# Shaping a Nanobody Against a VirD4 Component

The starting design was a 125-residue nanobody, modelled with its CDR3 loop lying across a mostly helical patch of its target and CDR2 touching the edge. That target was a VirD4 component of the type IV secretory pathway from Bacillota, possibly a single domain of it.

Target sequence: MKYNPLAYIRSEKDILKLVNALILNTKGEGEKSSKDFWVKAERLYYCALIGYIWYEAPEEERNFITLLDLINASEAREDDEEYQSPVDILFQQLEEKDPDHFAVKQYRKFKMAAGVICSK

Starting nanobody: QVQLVETGGGLVQAGGSLRLSCAASGRTFSLYSMAWFRQAPGTEREFVALISRSGRTKYADSVKGRFVISRDNDKNMAYLQMNSLKSEDTAIYYCGASTPRYIPLLLFEEVYSYWGQGTQVTVSS

This is the structural model for those sequences.
């Protein structure tokens, strides 16, 4: 059987543990100067995506392939500040259905943090 | 990396049927999710139907129960069987291919990296 860390999530606390492990495994050790700000934004981002998958995806799609699909569909367009990615739209649809959804709250915080980092 | 060619369009009376084919050239057809989108003049390209690489399907509400999407990985083909056609089905139909598996993403034209040139379907009343 293929390894699937999302299959072991039983609570939102488990999502936080998984995200922290992912961030630790992907970080270079030389980038300390903006660590707190970017790490917090990145944590919110992964919590939002993994939370979305855990709550909203059918069991056969609760896996890292789905996470990679969402990450790849999240790219911003440099030439259009008003561009909304497919992922932005999926989260807007979820917010309309359930504004207090765990993933929606993480994504909203991410967009606020990302806007502060990239504001000009 | 993959080229797509749609065939099977044409003129048909309302209530009739038509079958569109999408021939893919190149390797690894089985790794792509396939979809049909359509576009009438003055409108945006709209989702019609998809079939994931694993064979799962989804349809736009406007075509549910009338259209059937299928694929044949041995022949590198995707098909759209269109039954009970209505005048509002008149459009250019485009076949698209994409690597994502997660079906809600496949509803967005932006996730499709490869497109055919389209085939015209005209439904007369």
């Amino acid at each position: 059987m293929k390894y699937n860390p999302l299959a072991y999530i039983r609570s939102e606390k488990d999502i936080l543990k998984l995200v922290n492990a992912l961030i630790l495994n992907t970080k270079g050790e030389g980038e300390k100067s903006s660590k707190d700000f970017w790490v917090k934004a990145e944590r919110l981002y992964y919590c939002a995506l993994i939370g979305y998958i855990w709550y909203e995806a059918p069991e056969e799609e609760r896996n890292f392939i789905t996470l990679l699909d969402l990450i790849n569909a999240s790219e911003a367009r440099e030439d259009d500040e008003e561009y909304q990615s497919p992922v932005d739209i999926l989260f807007q649809q979820l917010e309309e259905k359930d504004p207090d959804h765990f993933a929606v709250k993480q994504y909203r915080k991410f967009k606020m943090a990302a806007g502060v980092i990239c504001s000009k | 990396q993959v080229q797509l060619v749609e065939t099977g369009g044409g003129l048909v009376q309302a209530g009739g049927s038509l079958r569109l084919s999408c021939a893919a050239s190149g390797r690894t057809f089985s790794l792509y999710s396939m979809a049909w989108f359509r576009q009438a003049p003055g409108t945006e390209r709209e989702f019609v139907a998809l079939i994931s690489r694993s064979g799962r399907t989804k349809y736009a509400d406007s075509v549910k129960g009338r259209f059937v999407i299928s694929r044949d990985n041995d022949k590198n083909m995707a098909y759209l069987q269109m039954n009970s056609l209505k005048s509002e089905d008149t459009a250019i139909y485009y076949c698209g291919a994409s690597t994502p598996r997660y079906i809600p993403l496949l509803l967005f034209e932006e996730v499709y990296s490869y497109w055919g040139q389209g085939t015209q379907v005209t439904v007369s009343s």

Residues are numbered sequentially along each chain, without an antibody scheme. In CDR3, Pro100 and Arg101 met the target's Asp69, Tyr102 sat among its Tyr52, Ala57, Glu61, Thr66 and Leu70, and Leu105 and Phe108 covered a hydrophobic stretch around its Leu90. From CDR2, Arg56 formed salt bridges with target Glu60 and Glu61.

All structures and binding outcomes here were computed, and none was measured. Each variant was made from the working design, the best nanobody up to that point, and compared with it.

## 1. Leu105→Lys

We begin in CDR3, where Leu105 rested against the target's Asp69, Leu70, Ala73 and Leu90. The lysine variant was predicted to bind far more weakly than the working design, and was set aside. It could not be placed reliably. Most likely, a charge was costly on this largely nonpolar surface, even with an aspartate nearby.

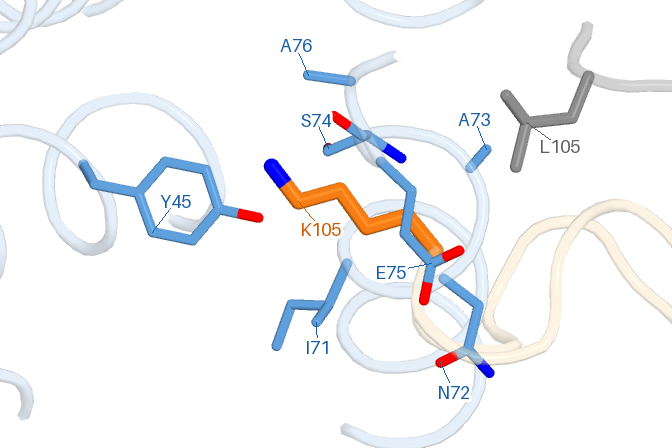
Leu105→Lys overlaid on the earlier pose near target Asn72 and Ala73, with the old side chain gray, the new one orange and target residues blue. In every panel, a dashed line is a polar contact in that particular model; the description keeps to bonds found in a majority of the models.

## 2. Val111→Met

Further along CDR3, Val111 only grazed target Ala73 and Pro86. What methionine did, basically, was reduce predicted binding, so valine stayed. No dependable pose emerged, and those faint original contacts don't explain the loss.

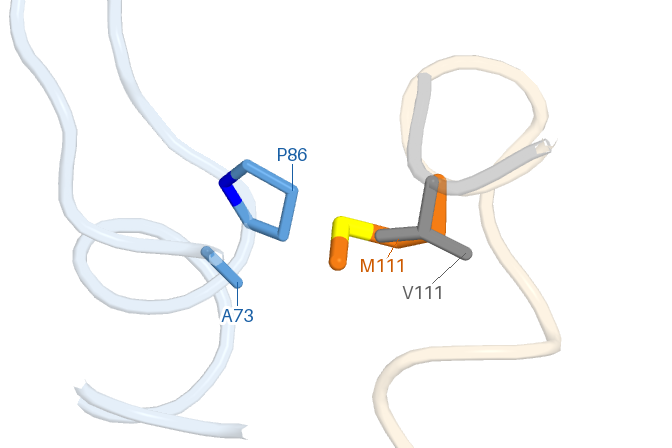
Val111→Met overlaid on the earlier pose beside target Ala73 and Pro86.

## 3. Tyr102→Leu

Now consider Tyr102, whose ring lay among target Tyr52, Ala57, Glu61, Thr66 and Leu70 while its backbone hydrogen-bonded to Asp69. What leucine produced, in the prediction, was much weaker binding, and it was dropped. Its placement was uncertain, but a smaller, branched side chain probably could not fill the space of a flat ring.

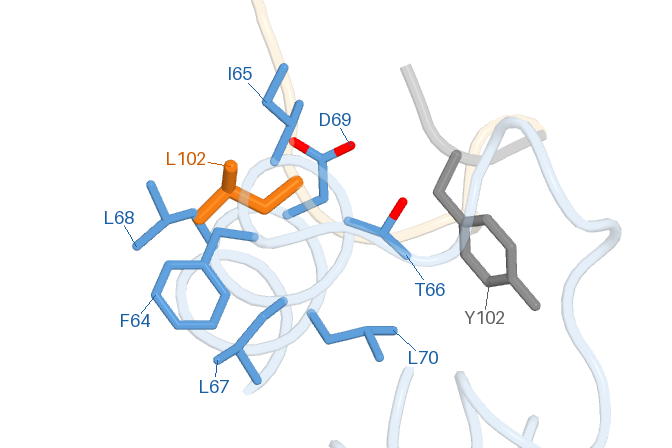
Tyr102→Leu overlaid on the earlier pose near target Thr66, Asp69 and Leu70.

## 4. Arg101→Gln + Tyr102→Phe

Here two neighbours changed together. Arg101 had touched target Ile65 and bonded through its backbone to Asp69, while Tyr102 occupied the pocket we just saw. With this pair, the binder ended up binding better in the model and became the working design.

Both positions kept their contacts, and Phe102 also leaned on target Asp69. Elsewhere, binder Arg56 settled against target Glu60, and binder Glu110 against target Pro86. Shedding a hydroxyl may have suited the pocket, but this comparison cannot divide the credit.

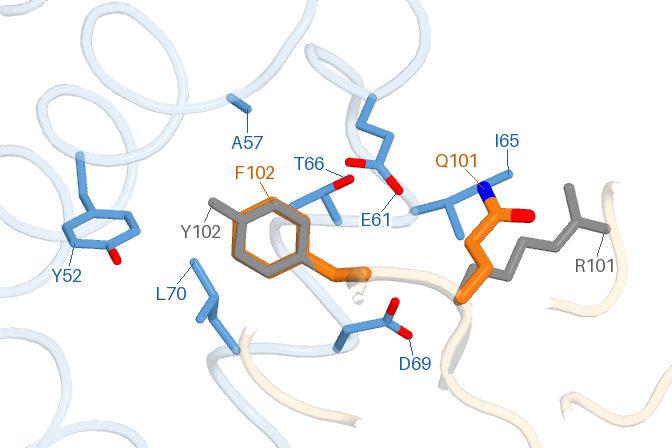
Arg101→Gln + Tyr102→Phe among target Tyr52, Glu61, Ile65, Asp69 and Leu70.

## 5. Phe102→Pro

Phe102 now supplied both the ring in that pocket and the backbone hydrogen bond to target Asp69. In terms of predicted binding, proline was a large step backward, and phenylalanine remained. There was no trustworthy pose to inspect. Proline lacks both an aromatic ring and a backbone NH, and it constrains a loop, so any of these could have mattered.

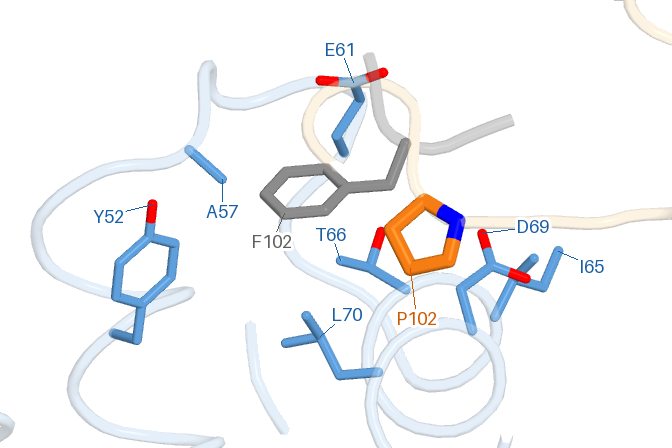
Phe102→Pro overlaid on the earlier pose among target Tyr52, Thr66 and Asp69.

## 6. Pro104→Arg

In the middle of CDR3, Pro104 touched only target Leu90. The arginine variant was expected to bind more strongly than the working design, and it was carried forward.

Arg104 kept that contact, lay against target Tyr52 and hydrogen-bonded to it. It also reached target Glu56, adding packing, a salt bridge and a hydrogen bond to that residue's backbone. The longer reach plausibly helped, though we should not assume the charge was responsible.

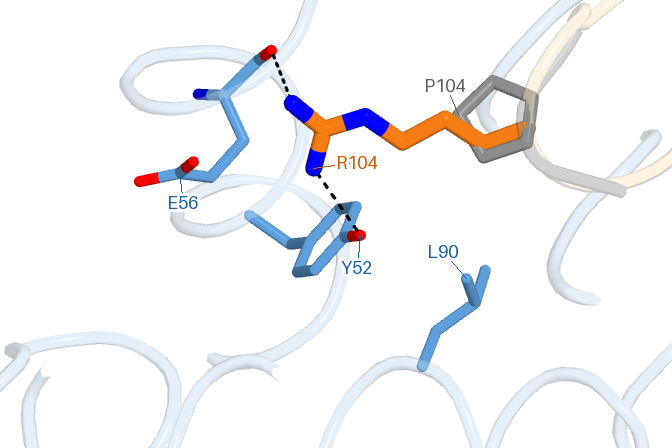
Pro104→Arg with target Tyr52, Glu56 and Leu90.

## 7. Arg104→Glu + Phe108→Tyr

Arg104 spanned target Tyr52, Glu56 and Leu90, while Phe108 covered target Pro86, Ile89 and Leu90. What these substitutions did was sharply reduce computed binding, and neither was kept.

Glu104 retained only Leu90. Tyr108 preserved the ring's contacts and added a hydrogen bond to target Gln93, and binder Arg56 picked up target Pro58. Losing Tyr52 and placing an acid near target Glu56 could explain the decline, although the new hydroxyl may share the blame.

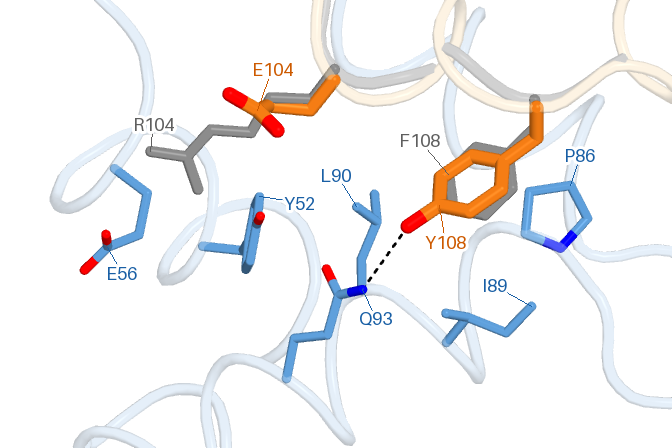
Arg104→Glu + Phe108→Tyr with target Tyr52, Glu56, Pro86, Leu90 and Gln93.

## 8. Phe102→Tyr

This substitution restored the original hydroxyl to the ring lying against target Tyr52, Ala57 and Leu70. What it produced was far weaker predicted binding, so Phe102 stayed.

The variant had no convincing pose. Because only the hydroxyl differed, we can infer that it was unwelcome here, perhaps through crowding or burial of a polar group. The starting loop had accommodated it, so the cost may depend on its neighbours.

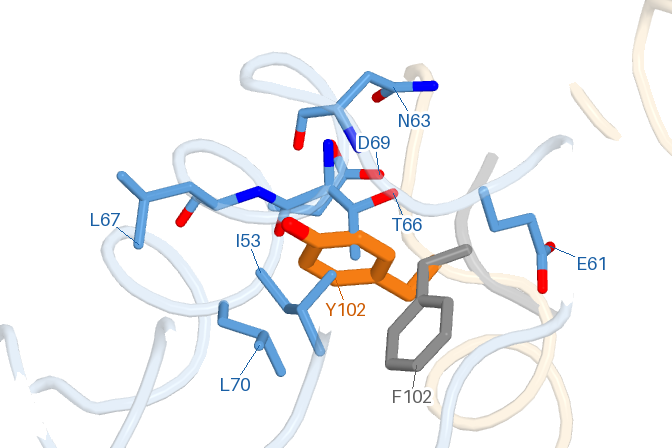
Phe102→Tyr overlaid on the earlier pose near target Ile53, Glu61 and Thr66.

## 9. Arg53→Leu

Over in CDR2, Arg53 merely brushed target Ile65. As for leucine there, the binder ended up much worse in the calculation, and arginine was retained.

The nanobody adopted a different pose, with Leu53 against target Asp69, Asn72 and Ala73 and its backbone bonded to Asp69. That shift may have disturbed the fit of CDR3, though the old contact doesn't tell us why it happened.

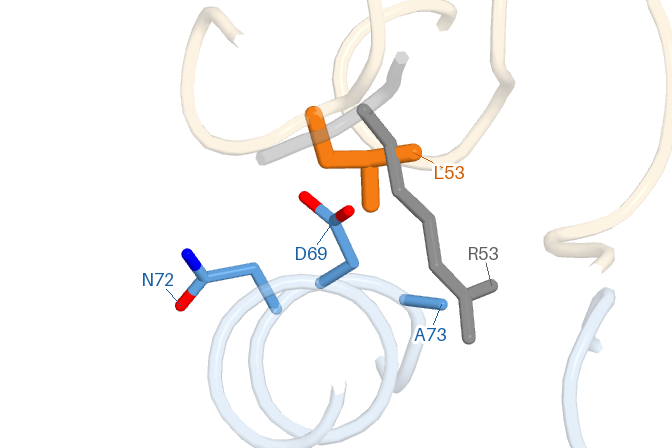
Arg53→Leu near target Asp69, Asn72 and Ala73, with the old binder overlaid on the new pose.

## 10. Phe102→Asp

Back in CDR3, the contacts of Phe102 included two target acids, Glu61 and Asp69. In terms of modelled binding, aspartate was a major setback and was discarded. The model could not settle on a placement. Presumably the substitution both emptied the pocket and brought like charges together.

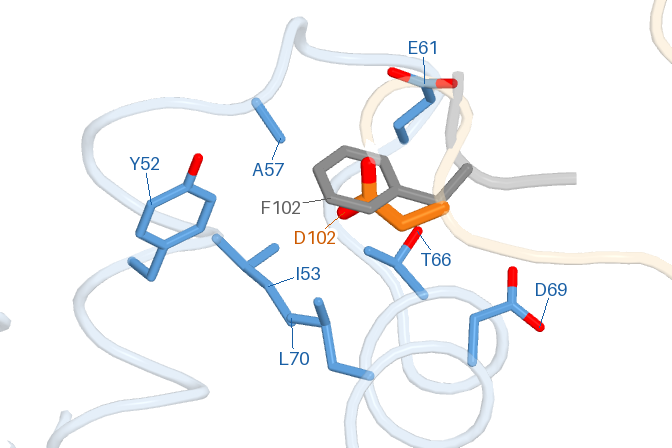
Phe102→Asp overlaid on the earlier pose among target Tyr52, Glu61 and Asp69.

## 11. Arg104→Leu

Recall that Arg104 touched target Tyr52 and Leu90 and formed a salt bridge with Glu56. The leucine variant was predicted to bind about on par with the working design, which kept its arginine.

Leu104 lost the polar bonds but still touched Tyr52 and Leu90. Binder Arg56 and Ile103 gained contact with target Pro58, and binder Glu110 with target Pro86, which may have compensated. Notice that arginine and leucine both reached Tyr52, whereas proline and glutamate did not. That packing may matter more than the salt bridge.

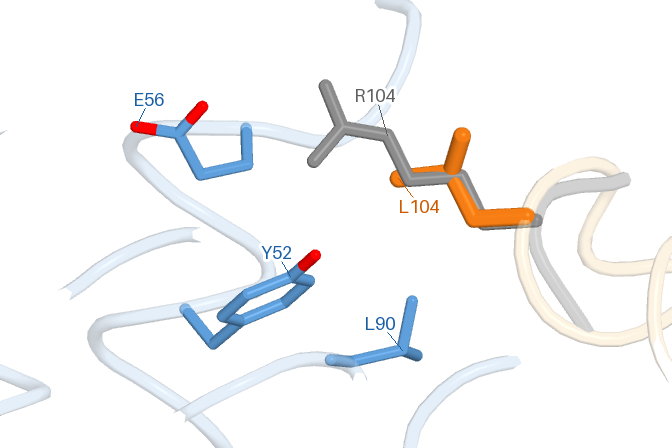
Arg104→Leu with target Tyr52, Glu56 and Leu90.

## 12. Ile103→Arg + Phe108→Ser

Ile103 bonded through its backbone to target Glu61, and Phe108 lay over target Pro86, Ile89 and Leu90. What this pair did was cut predicted binding severely, leaving the working design unchanged. Serine probably left the hydrophobic patch uncovered, but with two substitutions and no reliable structure, the cause stayed open.

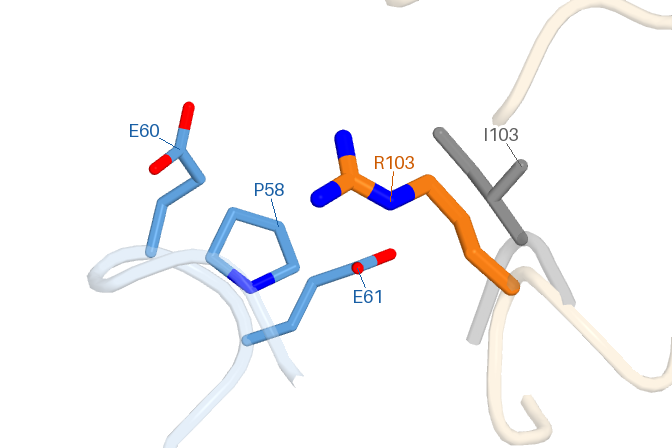
Ile103→Arg overlaid on the earlier pose near target Pro58, Glu60 and Glu61.

## 13. Phe102→Trp

Here a larger aromatic replaced the ring held between target Tyr52, Thr66 and Leu70. What tryptophan produced was much weaker computed binding, and it was not adopted. Its contacts were too uncertain to read, but the double ring may simply have been too bulky.

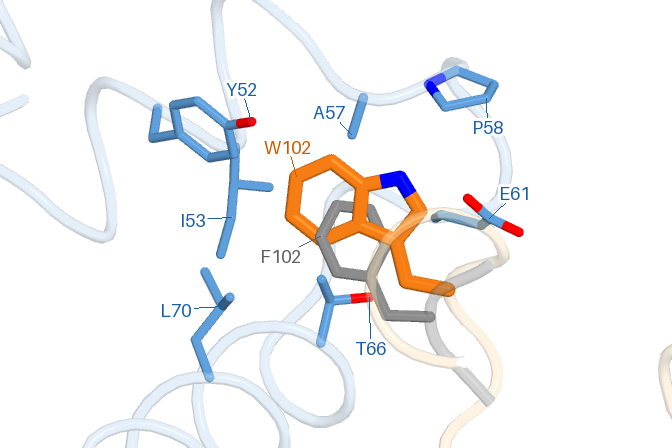
Phe102→Trp among target Tyr52, Ala57, Thr66 and Leu70.

## 14. Glu110→Asn

Toward the end of CDR3, Glu110 made only glancing contact with target Pro86. With asparagine, the binder ended up with better predicted binding, and this became the working design.

Asn110 rested against Pro86, while binder Arg104 lost its packing and salt bridge with target Glu56, again suggesting that the bridge was dispensable. A shorter, neutral side chain may have sat more comfortably beside the proline on this acid-rich target.

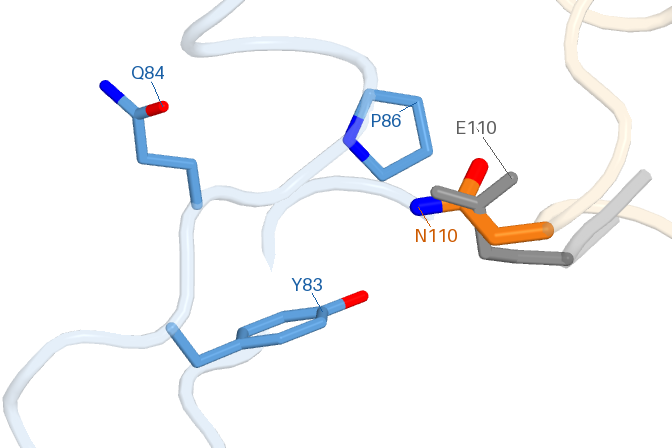
Glu110→Asn beside target Tyr83, Gln84 and Pro86.

## 15. Phe108→Trp

Nearby, Phe108 still covered target Pro86, Ile89 and Leu90. In terms of expected binding, tryptophan was a long step backward, so phenylalanine was kept. Trp108 touched Pro86 and Ile89 but lost Leu90, which suggests that the larger ring could not seat itself across the whole patch.

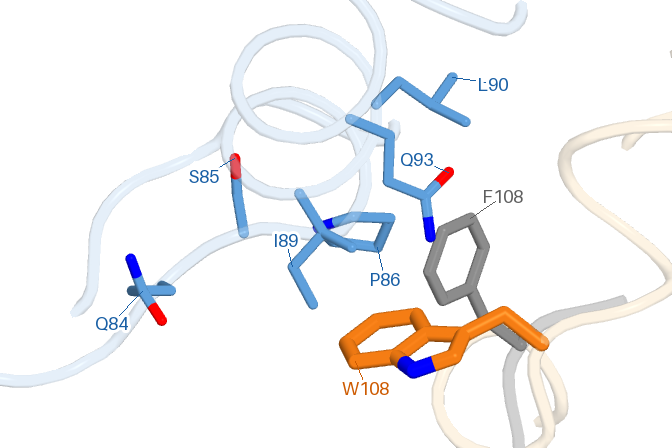
Phe108→Trp with target Pro86, Ile89 and Leu90.

## 16. Phe102→Ile + Val111→Trp

Phe102 filled its pocket beside target Tyr52 and Leu70, and Val111 by now sat against target Pro86. The double variant was predicted to bind far more weakly than the working design, and was dropped. No credible pose was found. Similar changes at each position had hurt separately, so the lost ring, the added bulk or both may have contributed.

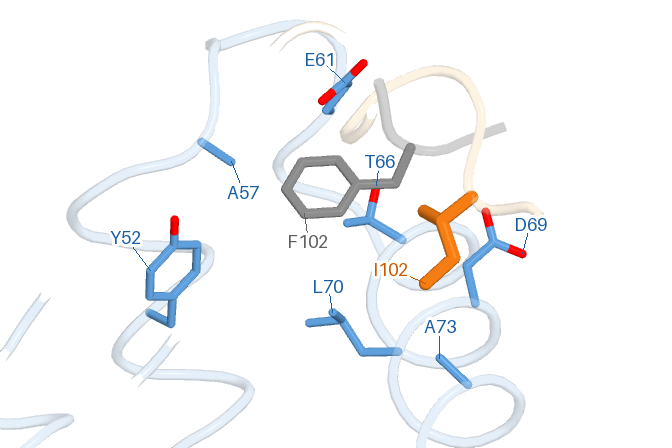
Phe102→Ile among target Tyr52, Thr66, Asp69 and Leu70.

## 17. Gln101→Ile

Gln101 touched target Ile65 and made a backbone hydrogen bond to Asp69. What isoleucine did was lower modelled binding, so glutamine stayed.

Ile101 kept both interactions, and binder Arg104 regained its salt bridge with target Glu56, but binder Phe102 lost its packing against Asp69. Branching close to the backbone may have nudged that neighbouring ring.

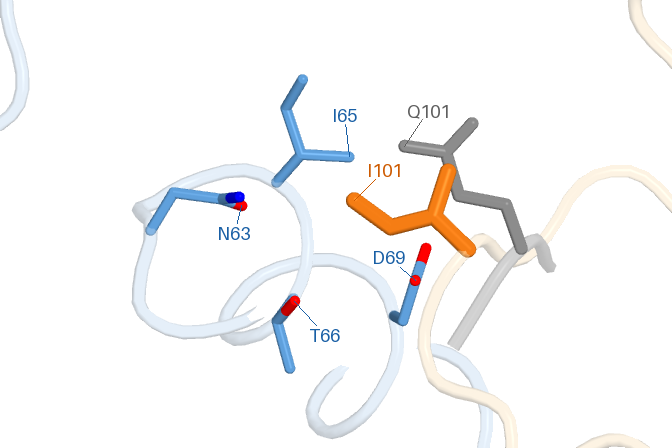
Gln101→Ile near target Ile65, Thr66 and Asp69.

## 18. Gln101→Arg + Arg104→Leu

Gln101 met target Ile65 and Asp69, while Arg104 engaged target Tyr52, Leu90 and the backbone of Glu56. What the pair produced was weaker predicted binding, and it was not carried forward.

Arg101 kept the same contacts. Leu104 held Tyr52 and Leu90 without hydrogen bonds, and binder Ile103 gained packing against target Pro58 and Glu61. These contacts don't readily explain the loss. Leucine had been neutral earlier, which points toward Arg101, but that was before Asn110 arrived.

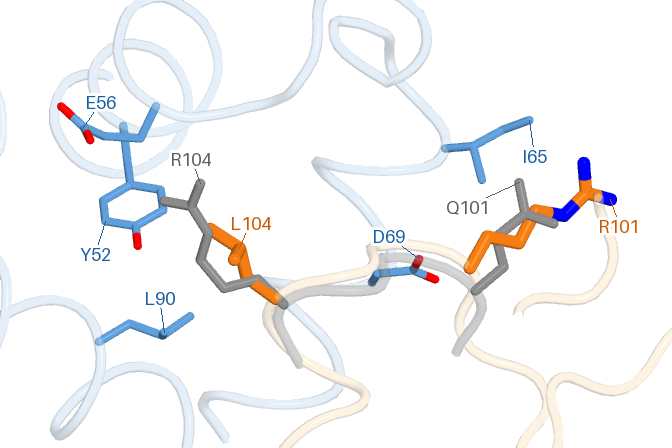
Gln101→Arg + Arg104→Leu with target Tyr52, Glu56, Ile65, Asp69 and Leu90.

## The resulting design and what the target asks for

The best design overall came from variant 14 and carried Arg101→Gln + Tyr102→Phe + Pro104→Arg + Glu110→Asn. It was predicted to bind far better than the start, with a confidently modelled interface.

Final nanobody: QVQLVETGGGLVQAGGSLRLSCAASGRTFSLYSMAWFRQAPGTEREFVALISRSGRTKYADSVKGRFVISRDNDKNMAYLQMNSLKSEDTAIYYCGASTPQFIRLLLFENVYSYWGQGTQVTVSS

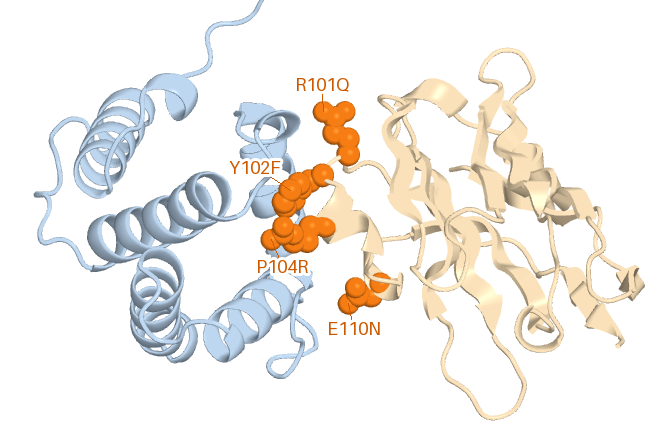
The whole final complex, with the target pale blue, the binder pale orange and side chains that differ from the start as orange spheres.

So what did the predictions favor? At the centre, they favored closely fitted hydrophobic side chains in CDR3: Phe102 in the pocket by target Tyr52 and Leu70, Leu105 against target Leu70 and Ala73, and Phe108 across target Pro86, Ile89 and Leu90. Backbone hydrogen bonds from binder positions 101 to 103 tied the loop to target Asp69 and Glu61.

Around that centre, they favored neutral, polar Gln101 and Asn110, a small valine at 111, and an arginine or leucine at 104 that reached target Tyr52. In CDR2, Arg56 paired with target Glu61, though it was never varied, and Arg53 was better retained than replaced by leucine.

The predictions argued against every replacement tried for Phe102, against lysine at 105, and against extra bulk at 108 or 111. Despite this target's many acids, they appeared to favor snug packing over added positive charge.